Side-chain chemistry of a minibinder for UPF0102 protein E2O74_06780

The site on UPF0102 protein E2O74_06780, from Chloroflexota bacterium, poses a mixed chemical problem. Aromatic and aliphatic groups lie beside loops rich in amides and charges, so a binder has to cover nonpolar surface without stranding polar groups away from water. All structures and binding outcomes here are computational estimates, and none has been measured.

Target sequence: MTSHLTPRELGTHGERLAEEHLVGLGYRILDRNWRWQKGELDLVAEQGDEVVFVEVKTRRSQTYGPPEESITRAKRDKLIQTAYAYLGSANRQDVHWRIDVVAIDMERDGTVIRLEHIVSAVEGD

Starting binder, 93 residues: QDAIEFIREVLSGDSKDEKYREFLNFETEDPELERLFGYLIEALFRIIRNKDDPEKYKKYKEKAIKVIKKILANPDLPPEYREVLEELLKALQ

Folding the sequences together gives this model.
């Protein structure tokens, strides 16, 4: 009778929740799961004239150990590289942009415990 | 302004000129070339973004020139990218 989401399903659910959060704040969603040969972007949004790349991190139910909240340097560099690839492909060389993190703690059934939106987790231009 | 228009074309993912599309999507297993191309792409974007700020424009232009020269000096650079790099260098100087 109990239903548990797989890690993949939790990730997909977390991305939907992050999108709903951004839309609720007035952001416009430009792309989802955008890919190129060297990387991917979870969400691409627009706030006013600024392009916002959003990395979605999901963490299921509390486990022993400290939470991992920051983006590693390697992931940061990859996100920046992929952001520039997106801006080039969209012919948007003049825009301001940033990278946000939306971190979501969920129970195994998908119940949201906490959603934290970290604006400019990585500064853009 | 002619330099800015050229840089926009080089950075355009939908350019009608295949050599520019290939340049933006440059792939290499050489870690130094990959790093240098990343620096160049960033510098070119910052030139466009700062076209109306003379101090920052000059800064990123000088950085792009230095990076292009380092890439051109790399013997492992595939020859098909050399033309675009030389055009960029000429446009920036």
């Amino acid at each position: 009778m109990t239903s548990h989401l797989t890690p993949r399903e939790l990730g997909t659910h977390g991305e939907r929740l992050a999108e709903e959060h951004l839309v609720g704040l007035g952001y416009r969603i430009l792309d989802r799961n955008w890919r190129w040969q060297k990387g991917e972007l979870d969400l691409v949004a627009e706030q006013g004239d600024e392009v916002v790349f959003v990395e979605v991190k999901t963490r299921r139910s509390q486990t022993y150990g400290p939470p991992e909240e920051s983006i590693t340097r390697a992931k940061r560099d990859k996100l920046i590289q992929t952001a520039y690839a997106y801006l080039g492909s969209a012919n948007r060389q003049d825009v301001h942009w940033r990278i946000d993190v939306v971190a979501i703690d969920m129970e195994r059934d998908g119940t949201v415990i906490r959603l934290e939106h970290i604006v400019s987790a990585v500064e853009g231009d | 302004q002619d330099a800015i228009e050229f840089i926009r074309e080089v950075l355009s993912g939908d350019s009608k000129d295949e050599k520019y599309r290939e340049f933006l999507n440059f792939e290499t297993e050489d870690p130094e070339l990959e790093r240098l191309f990343g620096y160049l792409i960033e510098a070119l974007f910052r030139i466009i973004r700062n076209k109306d700020d003379p101090e920052k424009y000059k800064k990123y232009k000088e950085k792009a020139i230095k990076v292009i020269k380092k890439i051109l000096a790399n013997p492992d650079l595939p020859p098909e990218y050399r033309e675009v790099l030389e055009e960029l260098l000429k446009a920036l100087q």

The starting design is the first baseline, meaning the best design so far. Its first three helices and nearby loops face a target helix bearing Tyr84, Leu87 and Gly88, along with target loops containing Gln37, Lys38, Gln93, Asp94, His96 and Asp125. Every replacement is made in the binder.

1. Introducing R8N, E27Q, E34R and F45M sharply decreases predicted affinity. In the baseline, Phe45 of helix 3 rests against target Tyr84, Leu87 and Gln93, while Arg8 of helix 1 forms a salt bridge with target Asp94. Methionine lacks the flat ring, and asparagine lacks the charge. Either loss could matter, but the mutant has no reliable pose to inspect.

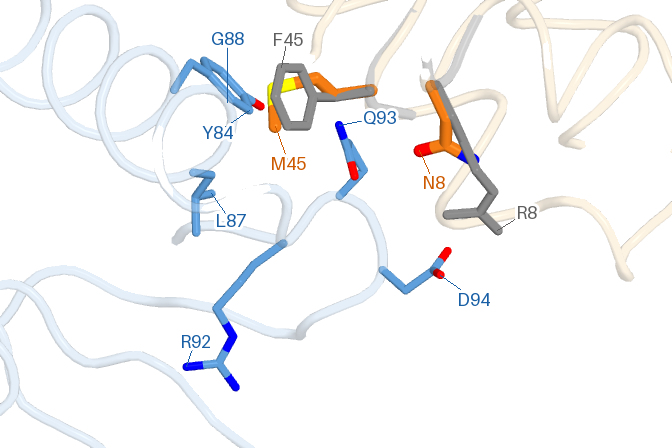
F45M and R8N laid onto the earlier pose near target Tyr84, Leu87, Gln93 and Asp94, with old side chains gray, new ones orange and target residues blue. Each close-up shows one of several predicted models, with close polar atoms joined by dashes; some don't hold up in repeat predictions, and the text doesn't count them.

2. Given S12A and F45Y, the binder is expected to bind far worse, and its placement becomes uncertain. Loop residue Ser12 only grazes the target, making the well-packed position 45 the likelier cause. Tyrosine keeps the ring but adds a hydroxyl, which may find neither room nor a partner near target Leu87.

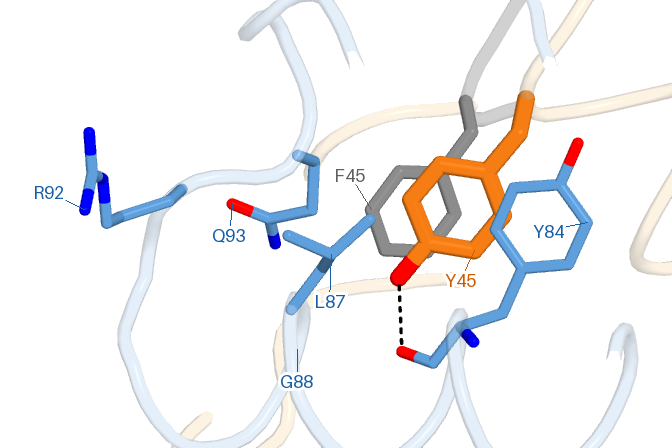
F45Y beside target Tyr84, Leu87, Gly88 and Gln93.

3. With E27M and E34K in place, the binder roughly matches the baseline in the prediction, and neither is kept. Loop residue 27 gives up its hydrogen bond and most of its packing with target Gln37, while position 34 in helix 3 stays peripheral. Binder Leu24 gains a backbone hydrogen bond to target Trp36, and binder Lys51 loses its salt bridge to target Asp94. These edge contacts seem exchangeable.

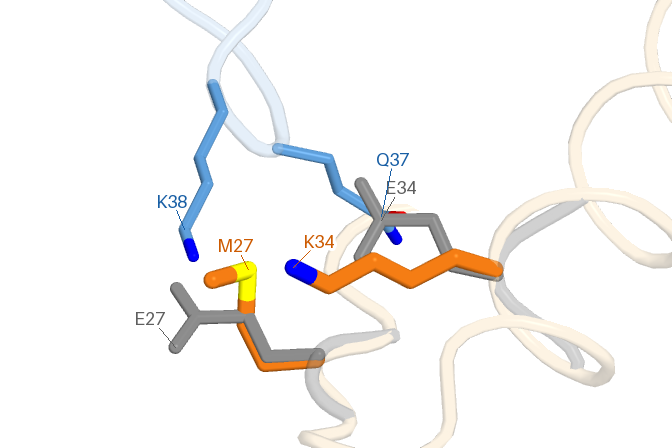
E34K and E27M near target Gln37 and Lys38, with the old binder laid onto the new pose.

4. After L11M, G13N, E27R and R49H, the complex is predicted to form less readily, with no dependable geometry. Baseline Arg49 extends from helix 3 to target Asp94, His96 and Asp125, hydrogen bonding to the histidine. A shorter, mostly neutral histidine probably serves this acidic patch poorly, though the changes at Leu11, which lies on target Gln93, and in the loops may contribute.

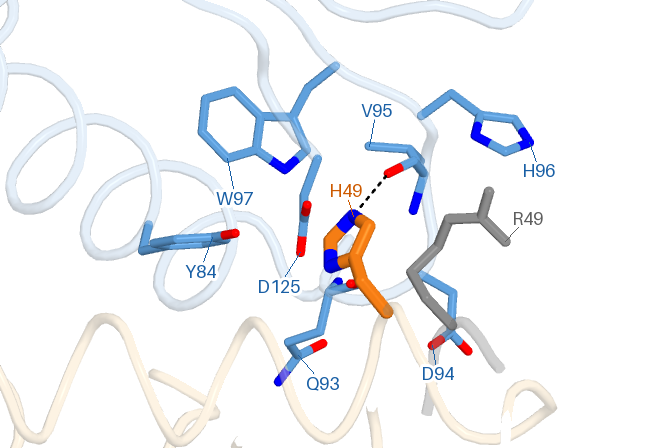
R49H near target Asp94, His96 and Asp125.

5. The R8S, L11N, N25Q and F45V mutant is computed to be a much weaker binder than the baseline. Binder Arg8, Leu11 and Phe45 all meet target Gln93, and each becomes smaller. No convincing pose emerges, plausibly because that glutamine loses its surroundings. The contact of binder Asn25 with target Gln37 involves backbone and may be less sensitive.

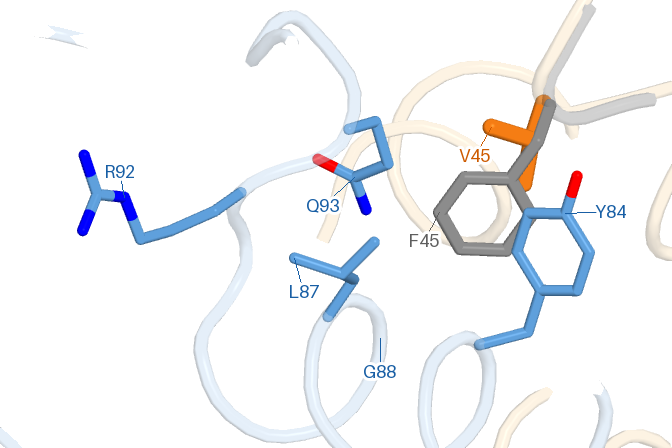
F45V laid onto the earlier pose near target Tyr84, Leu87 and Gln93.

6. Where R8N, F26E, F45M and R49Q are made, predicted affinity falls steeply and docking is unresolved. The mutant removes the ring at 45 and neutralizes both arginines that face target Asp94. Asparagine and glutamine can hydrogen bond but cannot form an ion pair. Loop residue Phe26 also becomes acidic, so no single cause can be assigned.

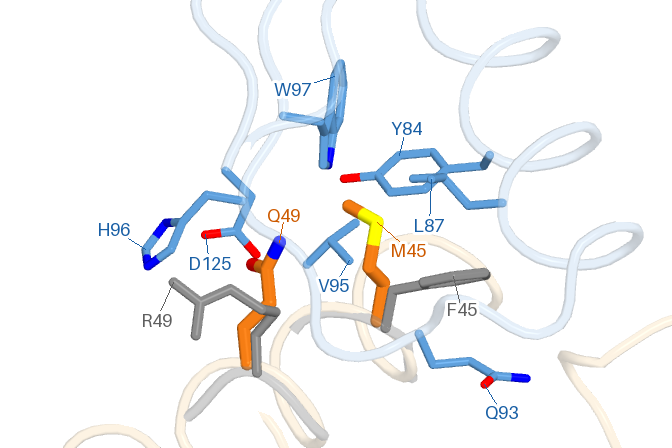
R49Q and F45M laid onto the earlier pose near target Tyr84, Leu87, His96 and Asp125.

7. Introducing G13P, L24E, E42P and F45M greatly lowers computed affinity, leaving no trustworthy pose. Binder Gly13 hydrogen bonds backbone to backbone with target Gly88, and Leu24 of helix 2 packs against that same residue. Proline has no amide hydrogen and restricts the backbone. At 42, which lies against target Tyr84, it probably distorts helix 3 just a turn from the altered position 45.

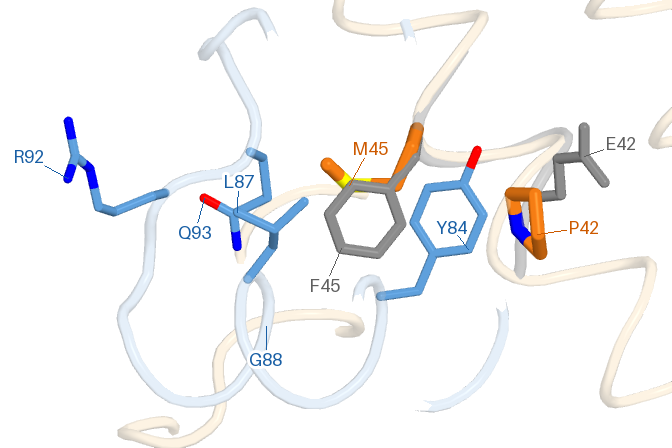
F45M and E42P laid onto the earlier pose near target Tyr84, Leu87 and Gly88.

8. Given G13T, F26W, E27Q and E42W, the binder will likely bind about as well as before, so the baseline stands. Thr13 trades the backbone bond with target Gly88 for packing on target Ser89. Trp26 keeps its backbone bond to target Lys38 and reaches target Gln81, but Trp42 only brushes target Tyr84 and Gln27 lets go of target Gln37. Gains and losses may cancel.

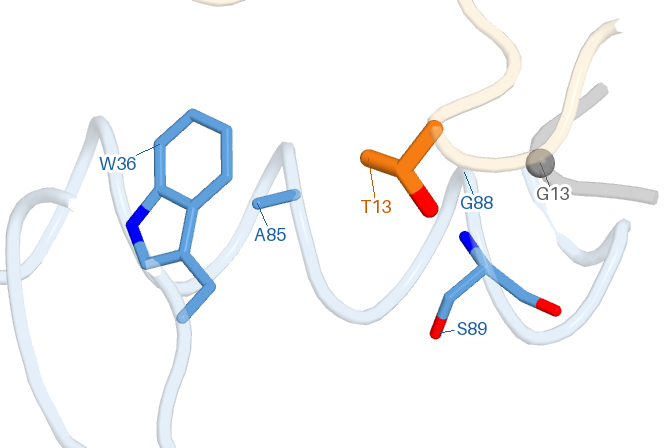
G13T near target Gly88 and Ser89.

9. With R8I and S12R in place, the binder is predicted to underperform the baseline, and its position is unclear. Isoleucine cannot reproduce the salt bridge from binder Arg8 to target Asp94. A new arginine in the nearby loop evidently does not make up for it, suggesting that the placement of a charge matters, or that Arg12 is itself unwelcome.

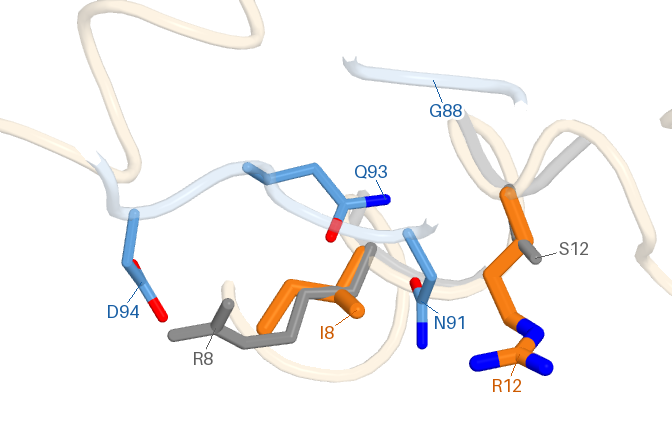
S12R and R8I laid onto the earlier pose near target Asn91, Gln93 and Asp94.

10. After E27A, R46E, R49K and K51E, the modelled complex forms far less readily and lacks a credible pose. In the baseline, binder Arg46 pairs with target Asp125 and binder Lys51 with target Asp94. Reversing both charges likely turns attraction into repulsion. Lys49 stays positive but lacks arginine's broad hydrogen-bonding group.

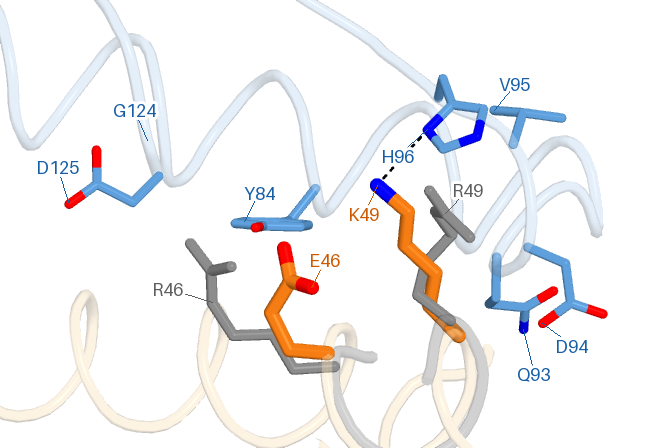
R49K and R46E near target Asp94, His96 and Asp125.

11. The N25Q, F45W, I48N and R49S mutant is a far weaker predicted binder, with no settled orientation. Three replacements fall along the contact face of helix 3. Tryptophan may be too large for the space Phe45 fills, asparagine puts an amide where Ile48 packed against target Gln93, and serine is probably too short to reach the target's aspartates.

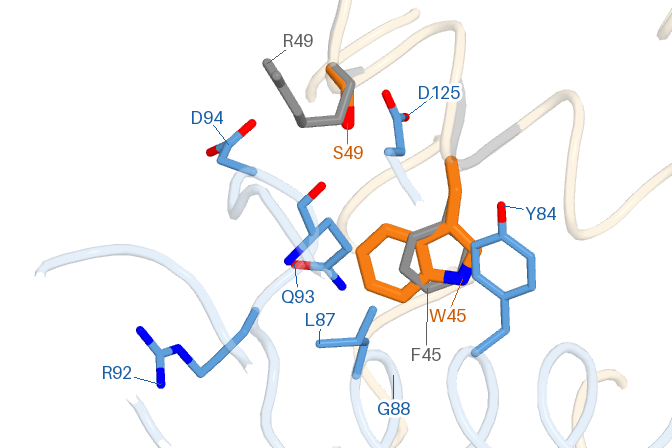
F45W and R49S laid onto the earlier pose near target Tyr84, Leu87, Asp94 and Asp125.

12. Where E27Y, I41M, R49Y and K51Y are made, computed affinity drops heavily and no firm pose remains. Tyrosines offer surface area but remove two positive charges facing target Asp94, a plausible reason for the decline. The effect of methionine at 41, where the helix 3 isoleucine only skims target Tyr84, cannot be separated.

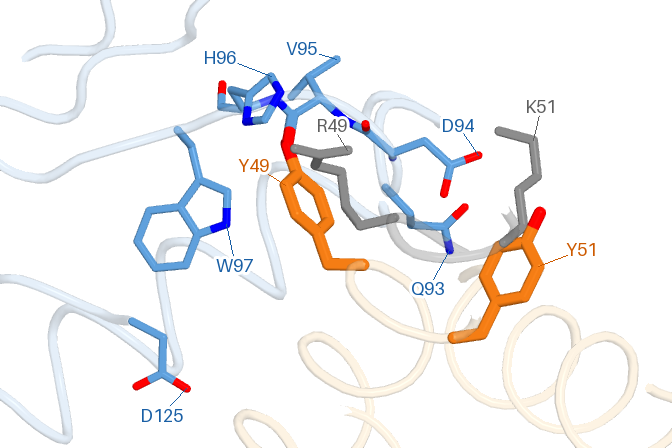
R49Y and K51Y near target Asp94, His96 and Asp125.

13. Introducing R8S and R49N strongly decreases predicted affinity, and the binder cannot be placed reliably. Only the two arginines flanking the target's Gln93 to His96 loop change. Thus an intact Phe45 is not enough, and at least one of these long, positive side chains appears necessary.

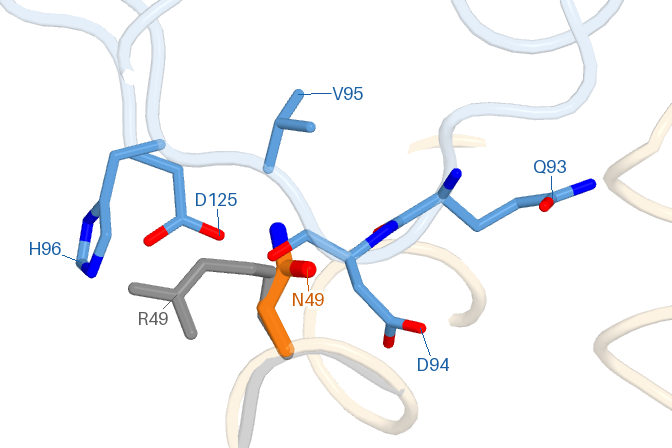
R49N laid onto the earlier pose near target Asp94, His96 and Asp125.

14. Given G13K, E27K, E34D and K61A, the binder is expected to bind worse, without a well-defined pose. Binder Gly13 and Glu27 had hydrogen bonds to target Gly88 and Gln37, although mutant 8 gave up both without a net cost. Position 34 is marginal, and Lys61 in helix 4 has no lasting target contact. The contacts do not explain this result.

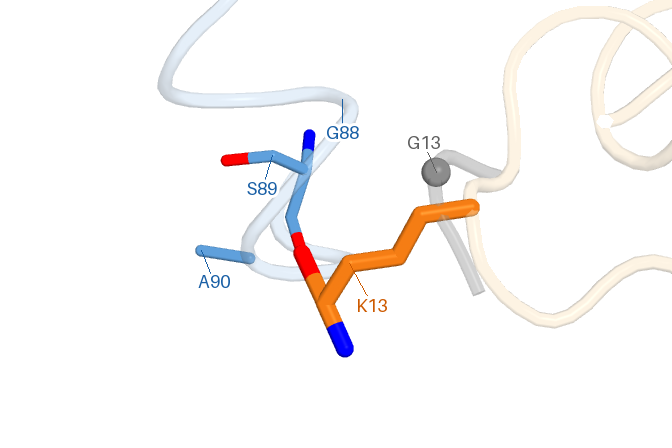
G13K near target Gly88 and Ser89.

15. With A3V, P31D, E34A and I41V in place, the binder is predicted to outbind the baseline by a wide margin, and all four are carried forward. The pose shifts. Asp31, early in helix 3, forms a salt bridge with target Lys38 where proline had no steady contact. Val41 packs against target Trp36 and Tyr84, so the smaller side chain may allow a closer fit. Ala34 stays peripheral and Val3 remains off the interface. Binder Leu24 gains a backbone bond to target Trp36, while binder Arg46 loses its salt bridge to target Asp125. No replacement can be credited alone.

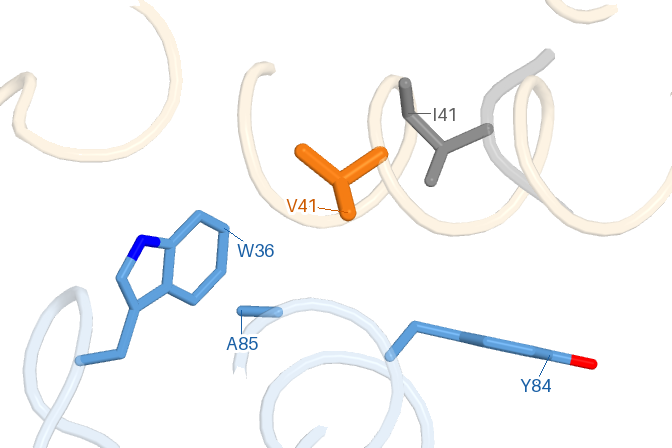
I41V beside target Trp36, Tyr84 and Ala85.

16. After G13K and R35E, the complex is predicted to form more readily still, and this mutant becomes the baseline. Lys13 packs on target Ser89 in place of glycine's backbone bond to target Gly88. Glu35 makes no steady contact, yet nearby in helix 3, Phe37 now meets target Trp36 and Tyr39 hydrogen bonds to target Asp77, suggesting an indirect effect. G13K also appears in mutant 14, so its value may depend on context, or R35E may supply the gain.

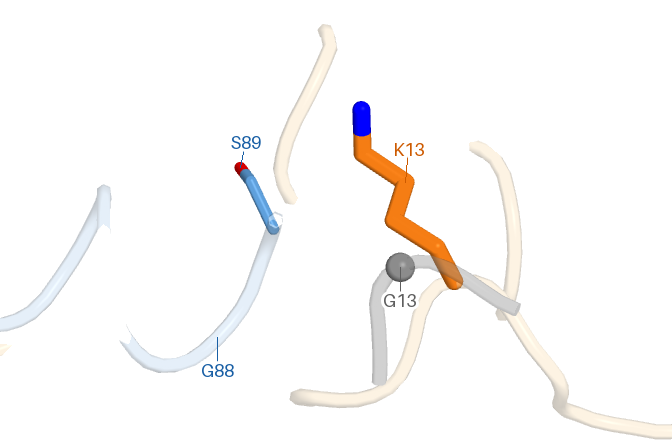
G13K beside target Gly88 and Ser89.

17. The R8P and G38R mutant is computed to be much weaker than the new baseline. Pro8 hardly reaches target Gln93, losing arginine's hydrogen bonds there and its salt bridge to target Asp94, and it may disturb helix 1. Arg38 gains a hydrogen bond and packing with target Gln81, but binder Phe37, Tyr39 and Glu42 lose contacts with target Trp36, Asp77 and Ile80, respectively. Bulk in place of glycine may push helix 3 away.

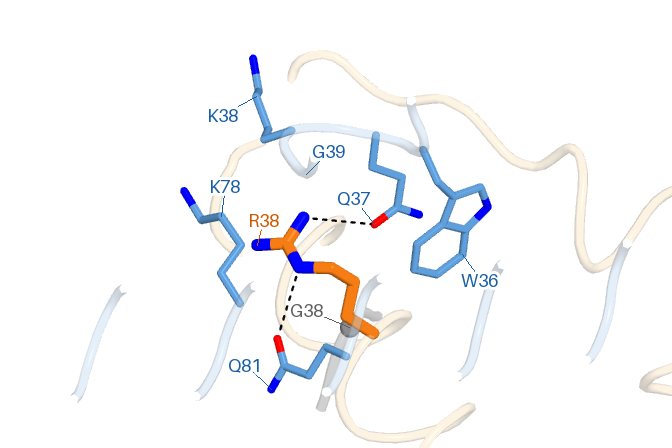
G38R near target Trp36, Lys38 and Gln81.

18. Where L24K, V41R, F45A and R49K are made, predicted affinity plunges and no reliable pose is found. Charges replace binder Leu24 and Val41, which cover target Gly88, Trp36 and Tyr84, and alanine removes the central ring. Lysine probably cannot copy baseline Arg49, which both pairs with target Asp125 and hydrogen bonds to the backbone of target Gln93 and Val95.

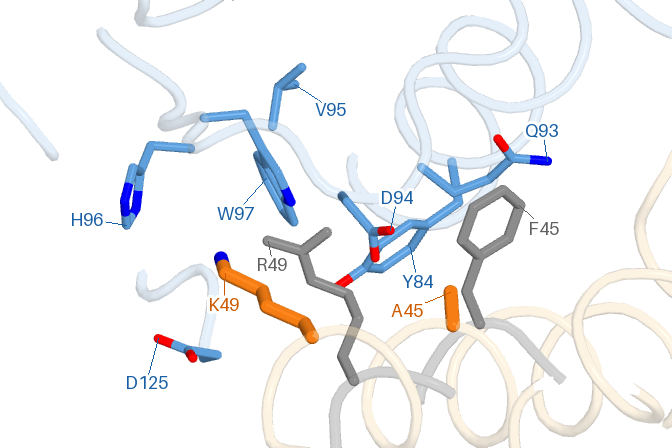
R49K and F45A near target Tyr84, Gln93, Val95 and Asp125.

The best design is mutant 16, carrying A3V, G13K, P31D, E34A, R35E and I41V. It is predicted to bind far better than the start, and its interface is modelled with confidence.

Final sequence: QDVIEFIREVLSKDSKDEKYREFLNFETEDDELAELFGYLVEALFRIIRNKDDPEKYKKYKEKAIKVIKKILANPDLPPEYREVLEELLKALQ

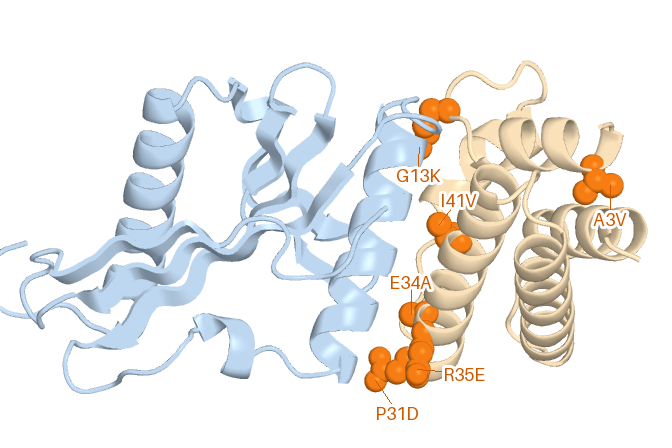
The final complex, with the target pale blue, the binder pale orange and side chains that differ from the start as orange spheres.

Against this target, the predictions favor a nonpolar center with well-placed charges around it. The center is binder Phe45 against target Tyr84, Leu87, Gly88 and Gln93, supported by Leu24 and a compact Val41 toward target Trp36. Arginines at binder positions 8 and 49 serve the target's Gln93 loop, Asp94 and Asp125. At the other edge, the favored design pairs binder Asp31 with target Lys38 and binder Tyr39 with target Asp77. Binder positions 13, 27 and 34 accept some variety.

The predictions disfavor every mutant that replaces Arg8, Phe45 or Arg49, even conservatively, although none was changed alone. They also argue against acids facing the target's aspartates, charges in the nonpolar center, prolines within the contact helices and, tentatively, bulk at binder position 38.